How can a small protein grip a surface where prolines and alanines lie among acidic side chains, amides and exposed backbone? That is the problem posed by this site on the enamine deaminase RidA from Phyllobacterium. Its nonpolar patches are modest, and any polar group that a binder covers must give up contact with water.

The target sequence is: MQRIVHNPDERIYPATPDYVHALEIHDPQRIVYLSGTMGLDTAGAAGRNLSEQLDLVWSNIRVILASAGMTVANIVRVTSYLRDAAFAPENQNARVTALQGNIVPTTAIVVQTLSADWLIELEIIAAA

The starting design, an 80-residue minibinder, is: SYTEEELKEIREMLEFAENQEEELKKAAEAKDMDEIIEAYASMGFFEKRLKSFPPKKLLASAYSQVQFLEQAMEVLRKKL

Predicted starting complex, target first:
């Protein structure tokens, strides 16, 4: 699988260091689409606050990726659904930390999640 | 209205954003690329990626990141 970054320097706003404008994937052998993943424990209970839900959601993502024989290095796109714009700085920090130097296209947007307890929901695409 | 525990969490979120904004804003206003890289690294950003940025692009991204943090701070302050 070949990864090609497209991060143009002209006629578009600059990307911040945590993402790239586009990532092109050539000849992937596997593409894994994760369902929207929440910061829930094994009993389905949401973490008590944003910090706990961010820890749980990335733990859950790592479990899902491991079931496919993948790690965070296989992630090619992250979409973050946030219940409140105030969550954006901690979400960014948790994402850049969790990705361990893997820089991918990302979207973060404020939404009304299906349960008010779900402060964050992540949508991940991975490839190998 | 918020509970005492919720108000504590809002204050902690605000402090998190304020600390990051203060460090990055100072570095950007001084146009000190090493300090900008250090401020970003303290936020968890990957140092090798930061060092590969053209200086003008890194400075522009720092001002954009400061705006991003300031918008979140405004939301948080309204909750208190």
């Amino acid at each position: 699988m070949q990864r090609i970054v497209h991060n143009p320097d002209e006629r578009i706003y600059p990307a911040t260091p945590d993402y790239v404008h586009a990532l092109e994937i050539h000849d992937p052998q596997r593409i894994v689409y994760l369902s929207g993943t929440m910061g829930l424990d094994t009993a389905g209970a949401a973490g008590r606050n944003l910090s706990e839900q961010l820890d749980l959601v990335w733990s859950n993502i790592r479990v899902i990726l491991a079931s496919a024989g993948m790690t965070v290095a296989n992630i090619v796109r992250v979409t973050s659904y946030l219940r409140d714009a105030a969550f954006a700085p901690e979400n960014q920090n948790a994402r850049v930390t969790a990705l361990q130097g893997n820089i991918v296209p990302t979207t973060a947007i404020v939404v009304q999640t299906l349960s008010a307890d779900w402060l964050i929901e992540l949508e991940i695409i991975a490839a190998a | 209205s918020y509970t005492e525990e919720e108000l504590k969490e809002i204050r902690e979120m605000l402090e998190f954003a304020e600390n990051q904004e203060e460090e990055l804003k100072k570095a950007a206003e001084a146009k000190d690329m090493d300090e900008i890289i250090e401020a970003y690294a303290s936020m968890g950003f990957f140092e090798k990626r930061l060092k590969s940025f053209p200086p003008k692009k890194l400075l522009a991204s720092a001002y954009s990141q400061v705006q991003f943090l300031e918008q979140a701070m405004e939301v948080l302050r309204k909750k208190l």

All structures here, and all verdicts on whether binding rises, falls or holds steady, are computed rather than measured. Each candidate is made from, and compared with, the best design so far, called the parent. Substitutions are always in the binder.

## Candidate 1

What happens with Met43→Asn/Gln65→Tyr, in helices 2 and 4?

Result: The pair is predicted to impair binding and is not kept. In the parent, the backbone of Met43 hydrogen-bonds to target Asn93, and Gln65 hydrogen-bonds to target Gln92. The candidate cannot be placed reliably on the target, so neither substitution can be singled out.

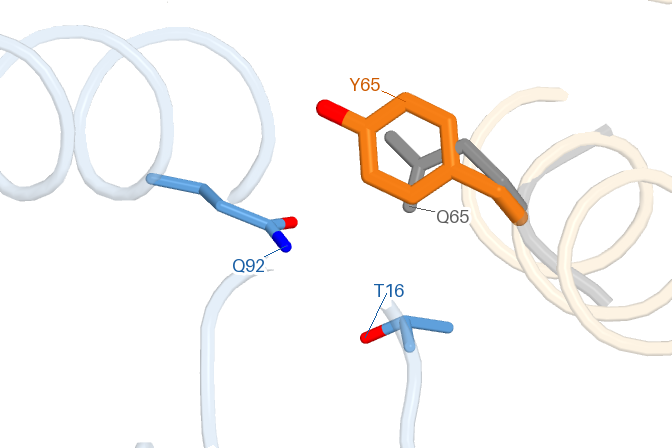
Gln65→Tyr near target Thr16 and Gln92, with the old side chain gray, the new one orange and target residues blue. Throughout, dashed lines are the polar contacts of just the one model drawn; the discussion ignores those that don't recur across predictions.

## Candidate 2

How does the design respond to Phe45→Trp/Leu69→Val?

Result: This is predicted to be severely damaging, and the parent stays. Its loop residue Phe45 rests against target Pro17, Asp18 and Gln92, while Leu69 in helix 4 meets target Pro89. No dependable complex emerges. Tryptophan may be too bulky, valine may suit the helix poorly, or both.

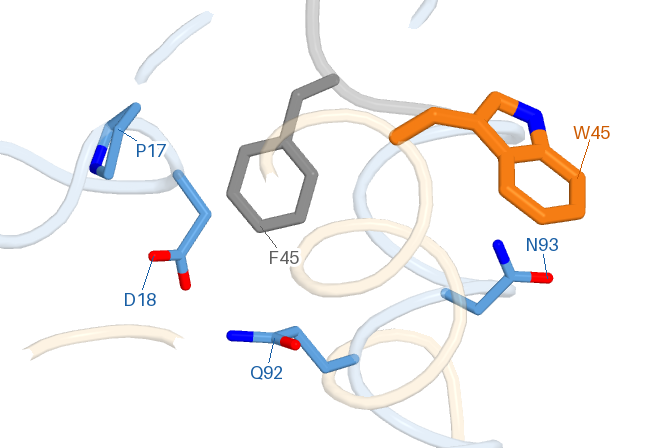
Phe45→Trp overlaid on the parent's pose, with target Pro17, Asp18, Gln92 and Asn93.

## Candidate 3

What does Leu58→Ile/Ser61→Gln do in helix 4?

Result: It is predicted to be damaging and is dropped. Leu58 grazes target Pro17, whereas isoleucine finds no consistent partner. Ser61 lies against target Thr16, but the longer glutamine meets Pro17 instead.

Elsewhere, binder Ser64 gains a hydrogen bond to the backbone of target Pro14, and binder Phe46 and Gln65 reach target Gln100 and Pro17, respectively. However, binder Leu50 and Phe53 leave Pro17, and binder Phe45 leaves target Gln92. The lost packing may outweigh the gains.

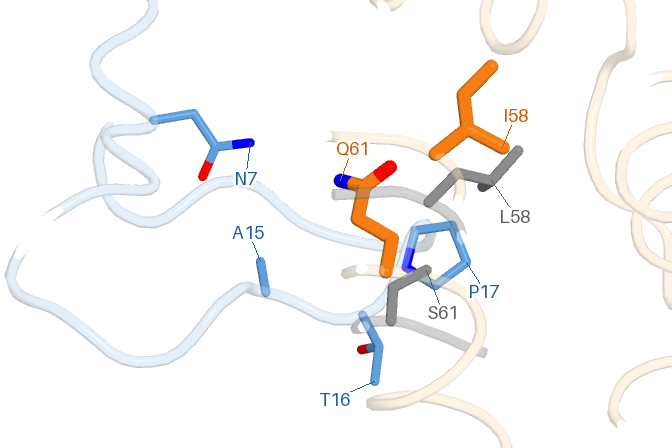
Leu58→Ile/Ser61→Gln beside target Asn7, Ala15, Thr16 and Pro17.

## Candidate 4

What follows from Phe45→Val/Gln65→Tyr?

Result: The pair is predicted to be tolerated, with binding about unchanged, and the parent is retained. Valine keeps the contact with target Pro17 but gives up Asp18 and Gln92. Tyr65 lies against target Gln92 in place of the hydrogen bond. New contacts, from binder Phe46 to target Gln100 and binder Leu58 to target Pro17, may compensate. Since Tyr65 is acceptable here, suspicion in candidate 1 shifts toward Met43→Asn, though that substitution is not tested alone.

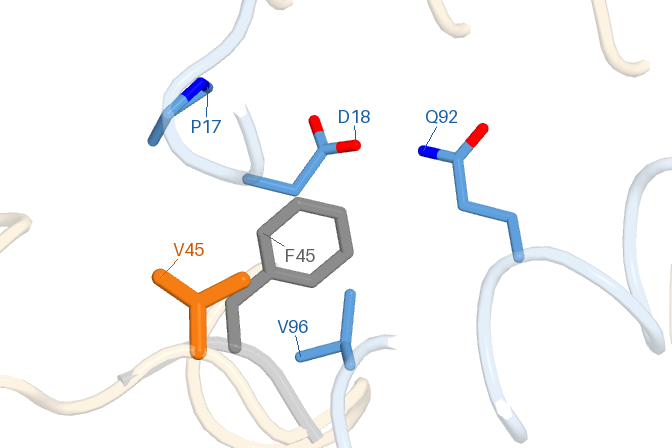
Phe45→Val with target Pro17, Asp18, Gln92 and Val96.

## Candidate 5

How does Lys57→Gly/Leu58→Ile fare?

Result: It is predicted to impair binding greatly and is set aside. In the parent's helix 4, Lys57 contacts target Asp9 and Leu58 brushes target Pro17. The candidate's placement is uncertain. Glycine removes a positive charge near an acid and may loosen the helix, but isoleucine could also contribute.

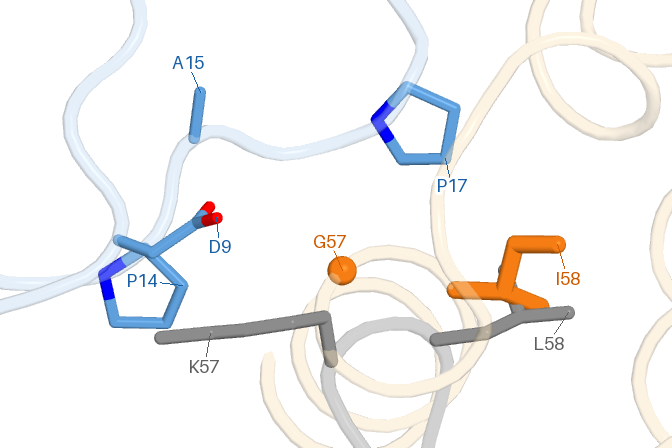
Lys57→Gly/Leu58→Ile overlaid on the parent's pose, with target Asp9, Pro14, Ala15 and Pro17.

## Candidate 6

What comes of adding a hydroxyl to a loop residue through Phe53→Tyr?

Result: Predicted binding stays about the same, so the substitution is tolerated but not adopted. Either ring sits against target Pro17. Aromatic faces generally pair well with proline, and the hydroxyl appears to leave that pairing intact.

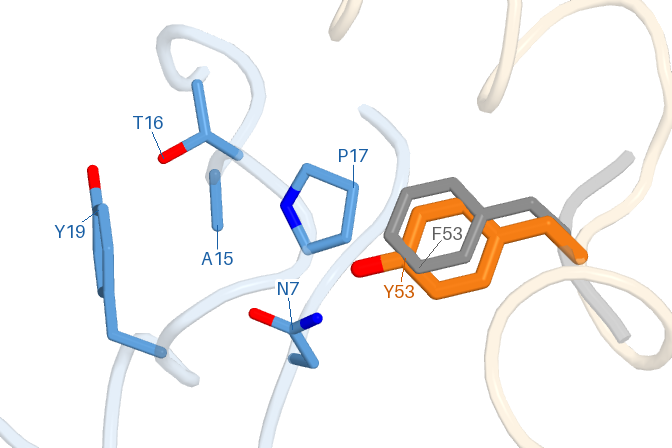
Phe53→Tyr near target Ala15, Thr16, Pro17 and Tyr19.

## Candidate 7

What is the effect of Ala72→Leu in helix 4?

Result: Leucine is predicted to be highly damaging, so alanine remains. The methyl group of Ala72 sits against target Pro89, and with leucine no trustworthy binding arrangement is found. The surfaces probably approach too closely here to admit a larger side chain.

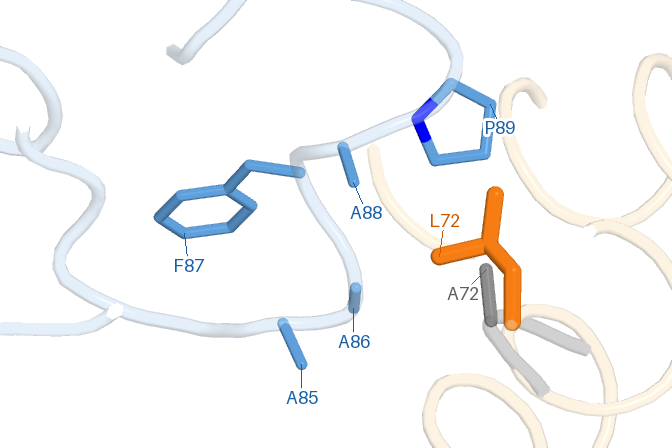
Ala72→Leu overlaid on the parent's pose, with target Ala85 through Pro89.

## Candidate 8

What happens with Phe53→Ala/Ala72→Val?

Result: Binding is predicted to be sharply impaired, and the parent stands. Its Phe53 covers target Pro17 and its Ala72 meets target Pro89, while the candidate has no well-defined position. Removing a ring at one proline and adding bulk at the other could each be costly.

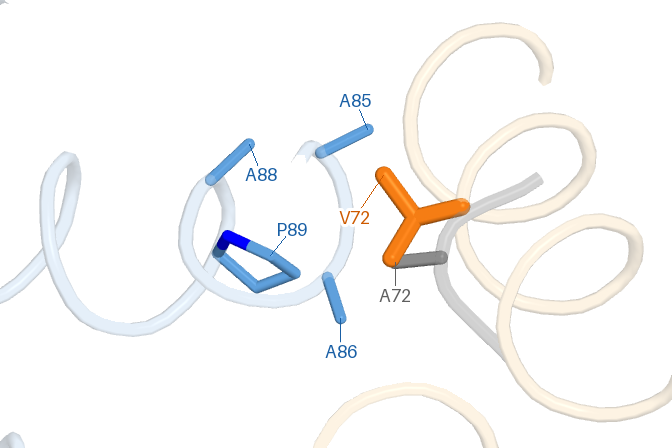
Ala72→Val beside target Ala85, Ala86, Ala88 and Pro89.

## Candidate 9

How does the design respond to Gln20→Arg/Phe53→Tyr?

Result: The pair is predicted to improve binding, and this candidate becomes the parent. Tyr53 keeps the ring contact with target Pro17 and adds a hydrogen bond to the backbone of target Ala15. In helix 1, Gln20 only skims target Asn93, and Arg20 has no persistent target contact.

Because Phe53→Tyr alone is neutral, arginine seems to matter, either by itself or together with tyrosine. Its contacts do not explain how.

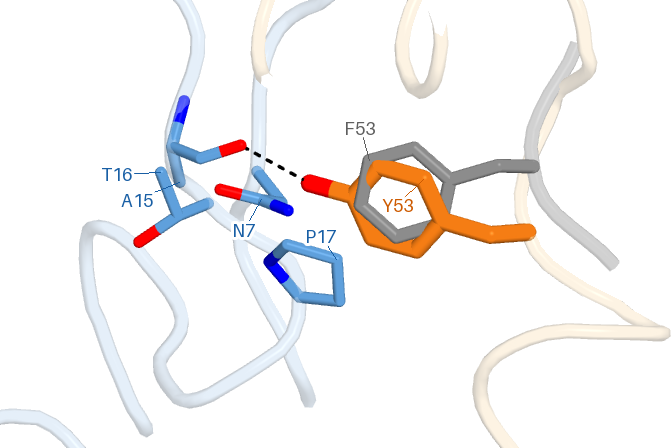
Phe53→Tyr with target Asn7, Ala15, Thr16 and Pro17.

## Candidate 10

What does Val75→His do near the end of helix 4?

Result: Histidine is predicted to impair binding and is not carried forward. Val75 touches target Ala86, whereas His75 contacts target Ala85 instead. A compact nonpolar side chain plausibly matches the methyl group of Ala86 better than a polar ring does.

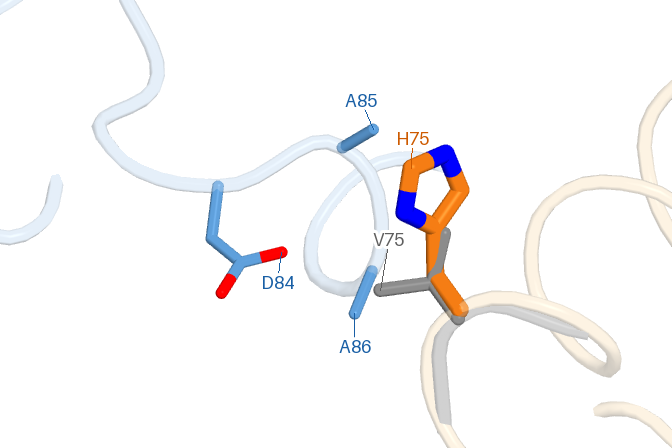
Val75→His near target Asp84, Ala85 and Ala86.

## Candidate 11

What follows from Ala72→Gly?

Result: Glycine is predicted to be very damaging, and the parent is kept. Position 72 now hardly reaches target Pro89. Binder Ala17 gains contact with that proline and binder Val75 with target Ala85. Meanwhile, binder Phe45 leaves target Gln92, binder Ser61 leaves target Thr16, and binder Tyr53 loses its bond to target Ala15.

Taken with the leucine and valine candidates, this suggests that alanine fills the space without crowding it. It may also steady the helix.

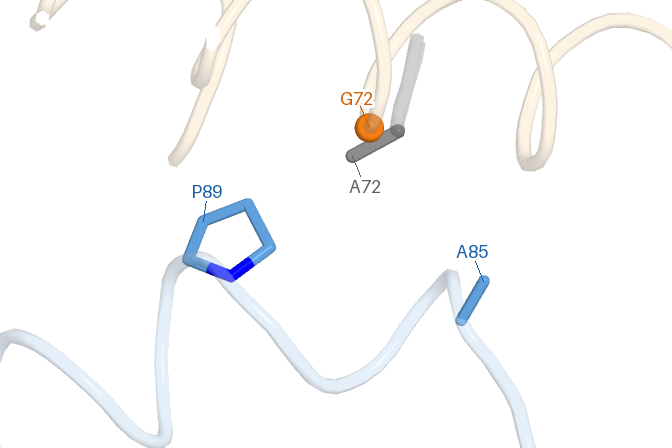
Ala72→Gly with target Ala85 and Pro89.

## Candidate 12

How does Tyr40→Met/Leu50→Phe fare, in helices 2 and 3?

Result: The pair is predicted to impair binding severely and is discarded. Both original side chains lean on target Pro17, and the candidate yields no reliable complex. Reshaping them may spoil the fit around that proline, though their separate effects are unknown.

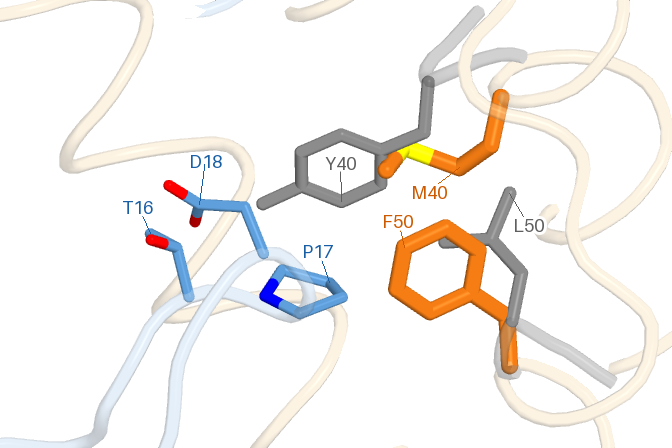
Tyr40→Met/Leu50→Phe overlaid on the parent's pose, with target Thr16, Pro17 and Asp18.

## Candidate 13

What is the effect of Phe45→Glu/Arg49→Trp?

Result: This is predicted to be highly damaging, so neither substitution is kept. The parent's Phe45 spans target Pro17, Asp18 and Gln92. Its Arg49, in helix 3, hydrogen-bonds to the Pro17 backbone and lies against target Ile103. The new contacts cannot be established, but glutamate could repel Asp18, and tryptophan lacks arginine's flexible reach.

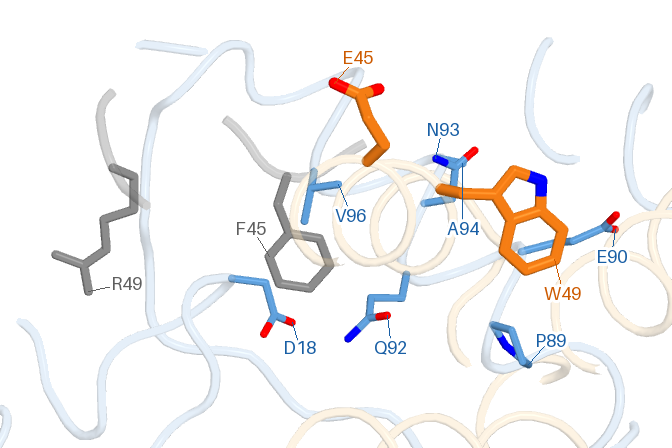
Phe45→Glu/Arg49→Trp overlaid on the parent's pose, with target residues including Asp18, Gln92 and Val96.

## Candidate 14

What comes of Glu9→Pro in helix 1?

Result: Proline is predicted to impair binding greatly, and glutamate stays. Binder Glu9 touches target Asn49, whereas the candidate cannot be positioned with confidence. Proline lacks the backbone hydrogen used in helical bonding, so a disturbed helix may matter more than that contact.

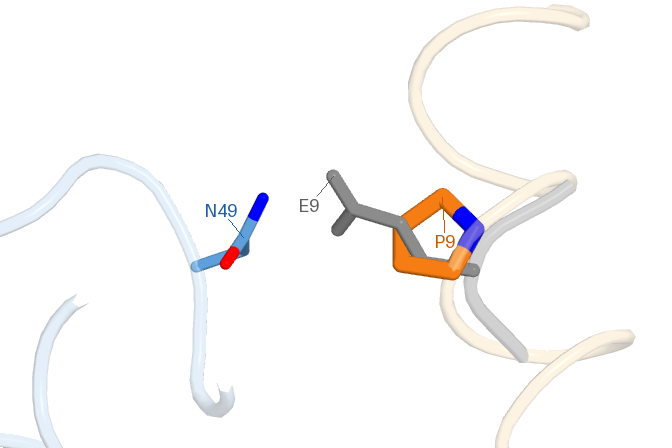
Glu9→Pro beside target Asn49.

## Candidate 15

What does Phe68→Ile do in helix 4?

Result: It is predicted to be severely damaging and is dropped. Phe68 lies across target Ala88, Pro89 and Gln92, and no convincing complex is modelled with isoleucine. Although also hydrophobic, its shorter, branched side chain probably cannot replace the broad aromatic face.

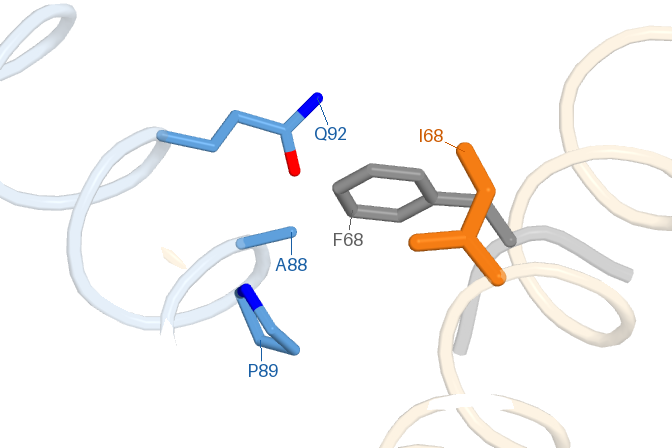
Phe68→Ile with target Ala88, Pro89 and Gln92.

## Candidate 16

What happens with Lys57→Arg in helix 4?

Result: Arginine is predicted to be advantageous, and this candidate becomes the parent. In the outgoing parent, Lys57 forms a salt bridge with target Asp9, hydrogen-bonds to the backbone of target Asn7 and touches target Pro14. Arg57 instead bonds to the target backbone at Pro8, Asp9 and Ile12, while resting against Asp9 and Pro14.

Its guanidinium group can donate hydrogen bonds in several directions, which likely suits this loop's carbonyls. The gain comes even though binder Arg49 loses its bond to the backbone of target Pro17.

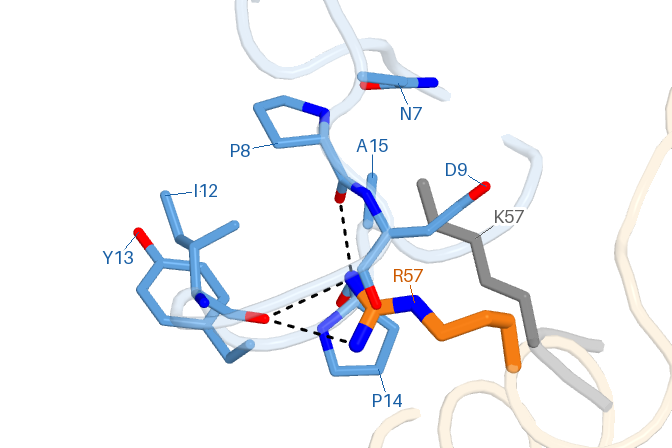
Lys57→Arg near target Asn7, Pro8, Asp9, Ile12 and Pro14.

## Candidate 17

How does the loop substitution Phe46→Asn fare?

Result: Binding is predicted to be greatly impaired, so phenylalanine is retained. Its ring lies against target Gln100 and Gly101, and with asparagine the binding arrangement is unresolved. Glycine leaves backbone open to a flat ring, a surface that a small polar amide may cover poorly.

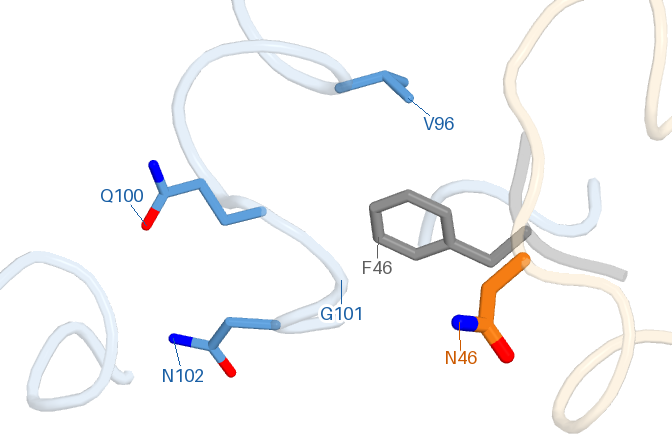
Phe46→Asn with target Val96, Gln100, Gly101 and Asn102.

## Candidate 18

What follows from Met13→His/Val75→Ser?

Result: The pair is predicted to be very damaging and is not adopted. Met13 in helix 1 nestles against target Leu50 and Phe87. Histidine keeps the former contact and hydrogen-bonds to target Glu90, but loses Phe87. Ser75 only brushes target Asp84 and Ala86, where valine rests on Ala86. The new polar bond apparently cannot repay the lost nonpolar packing, though each substitution's share is unknown.

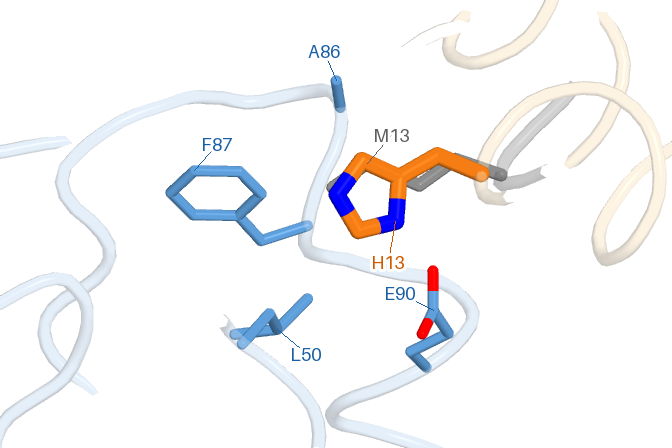
Met13→His beside target Leu50, Ala86, Phe87 and Glu90.

## The resulting design

Candidate 16 is the best overall. It carries Gln20→Arg/Phe53→Tyr/Lys57→Arg and is predicted to bind far better than the starting design, with a confidently modelled interface.

Its sequence is: SYTEEELKEIREMLEFAENREEELKKAAEAKDMDEIIEAYASMGFFEKRLKSYPPKRLLASAYSQVQFLEQAMEVLRKKL

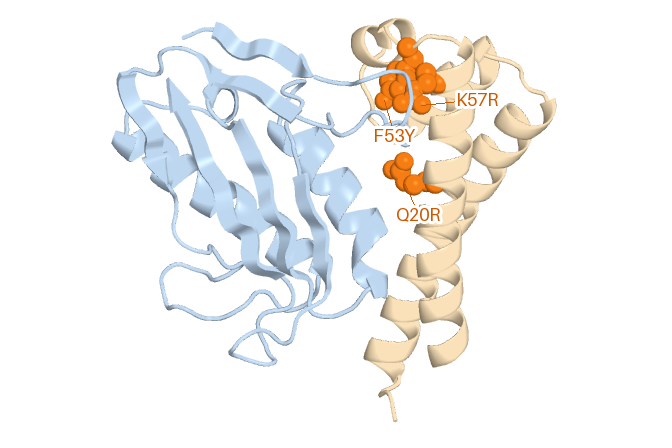
The whole final complex, with the target pale blue, the binder pale orange and side chains that differ from the start as orange spheres.

## What does this target want from a binder?

The predictions favor close nonpolar packing around target Pro17 and Pro89. Binder Tyr40, Phe45, Leu50 and Tyr53 surround Pro17, with valine tolerated at 45 alongside Tyr65. Binder Phe16, Phe68, Leu69 and Ala72 surround Pro89, where the preference is for an aromatic ring at 68 and alanine at 72. Farther out, the favored design keeps nonpolar Met13 against target Leu50 and Phe87, Phe46 against target Gln100 and Gly101, and Val75 and Leu76 against target Ala86.

The predictions also favor hydrogen-bond donors that reach the target's loop backbone. Binder Arg57 is the clearest case. In the final model, binder Tyr53, advantageous only when introduced with Arg20, bonds to target Ala15 and Thr16, and binder Arg49 bonds to target Tyr19. Binder Gln65 adds a hydrogen bond to target Gln92, and binder Lys79 a salt bridge to target Asp84.

On the binder, the predictions argue against changing the size of residue 72, putting proline or glycine at the helical positions tested, and trading nonpolar contact residues for polar ones, even when a new hydrogen bond results.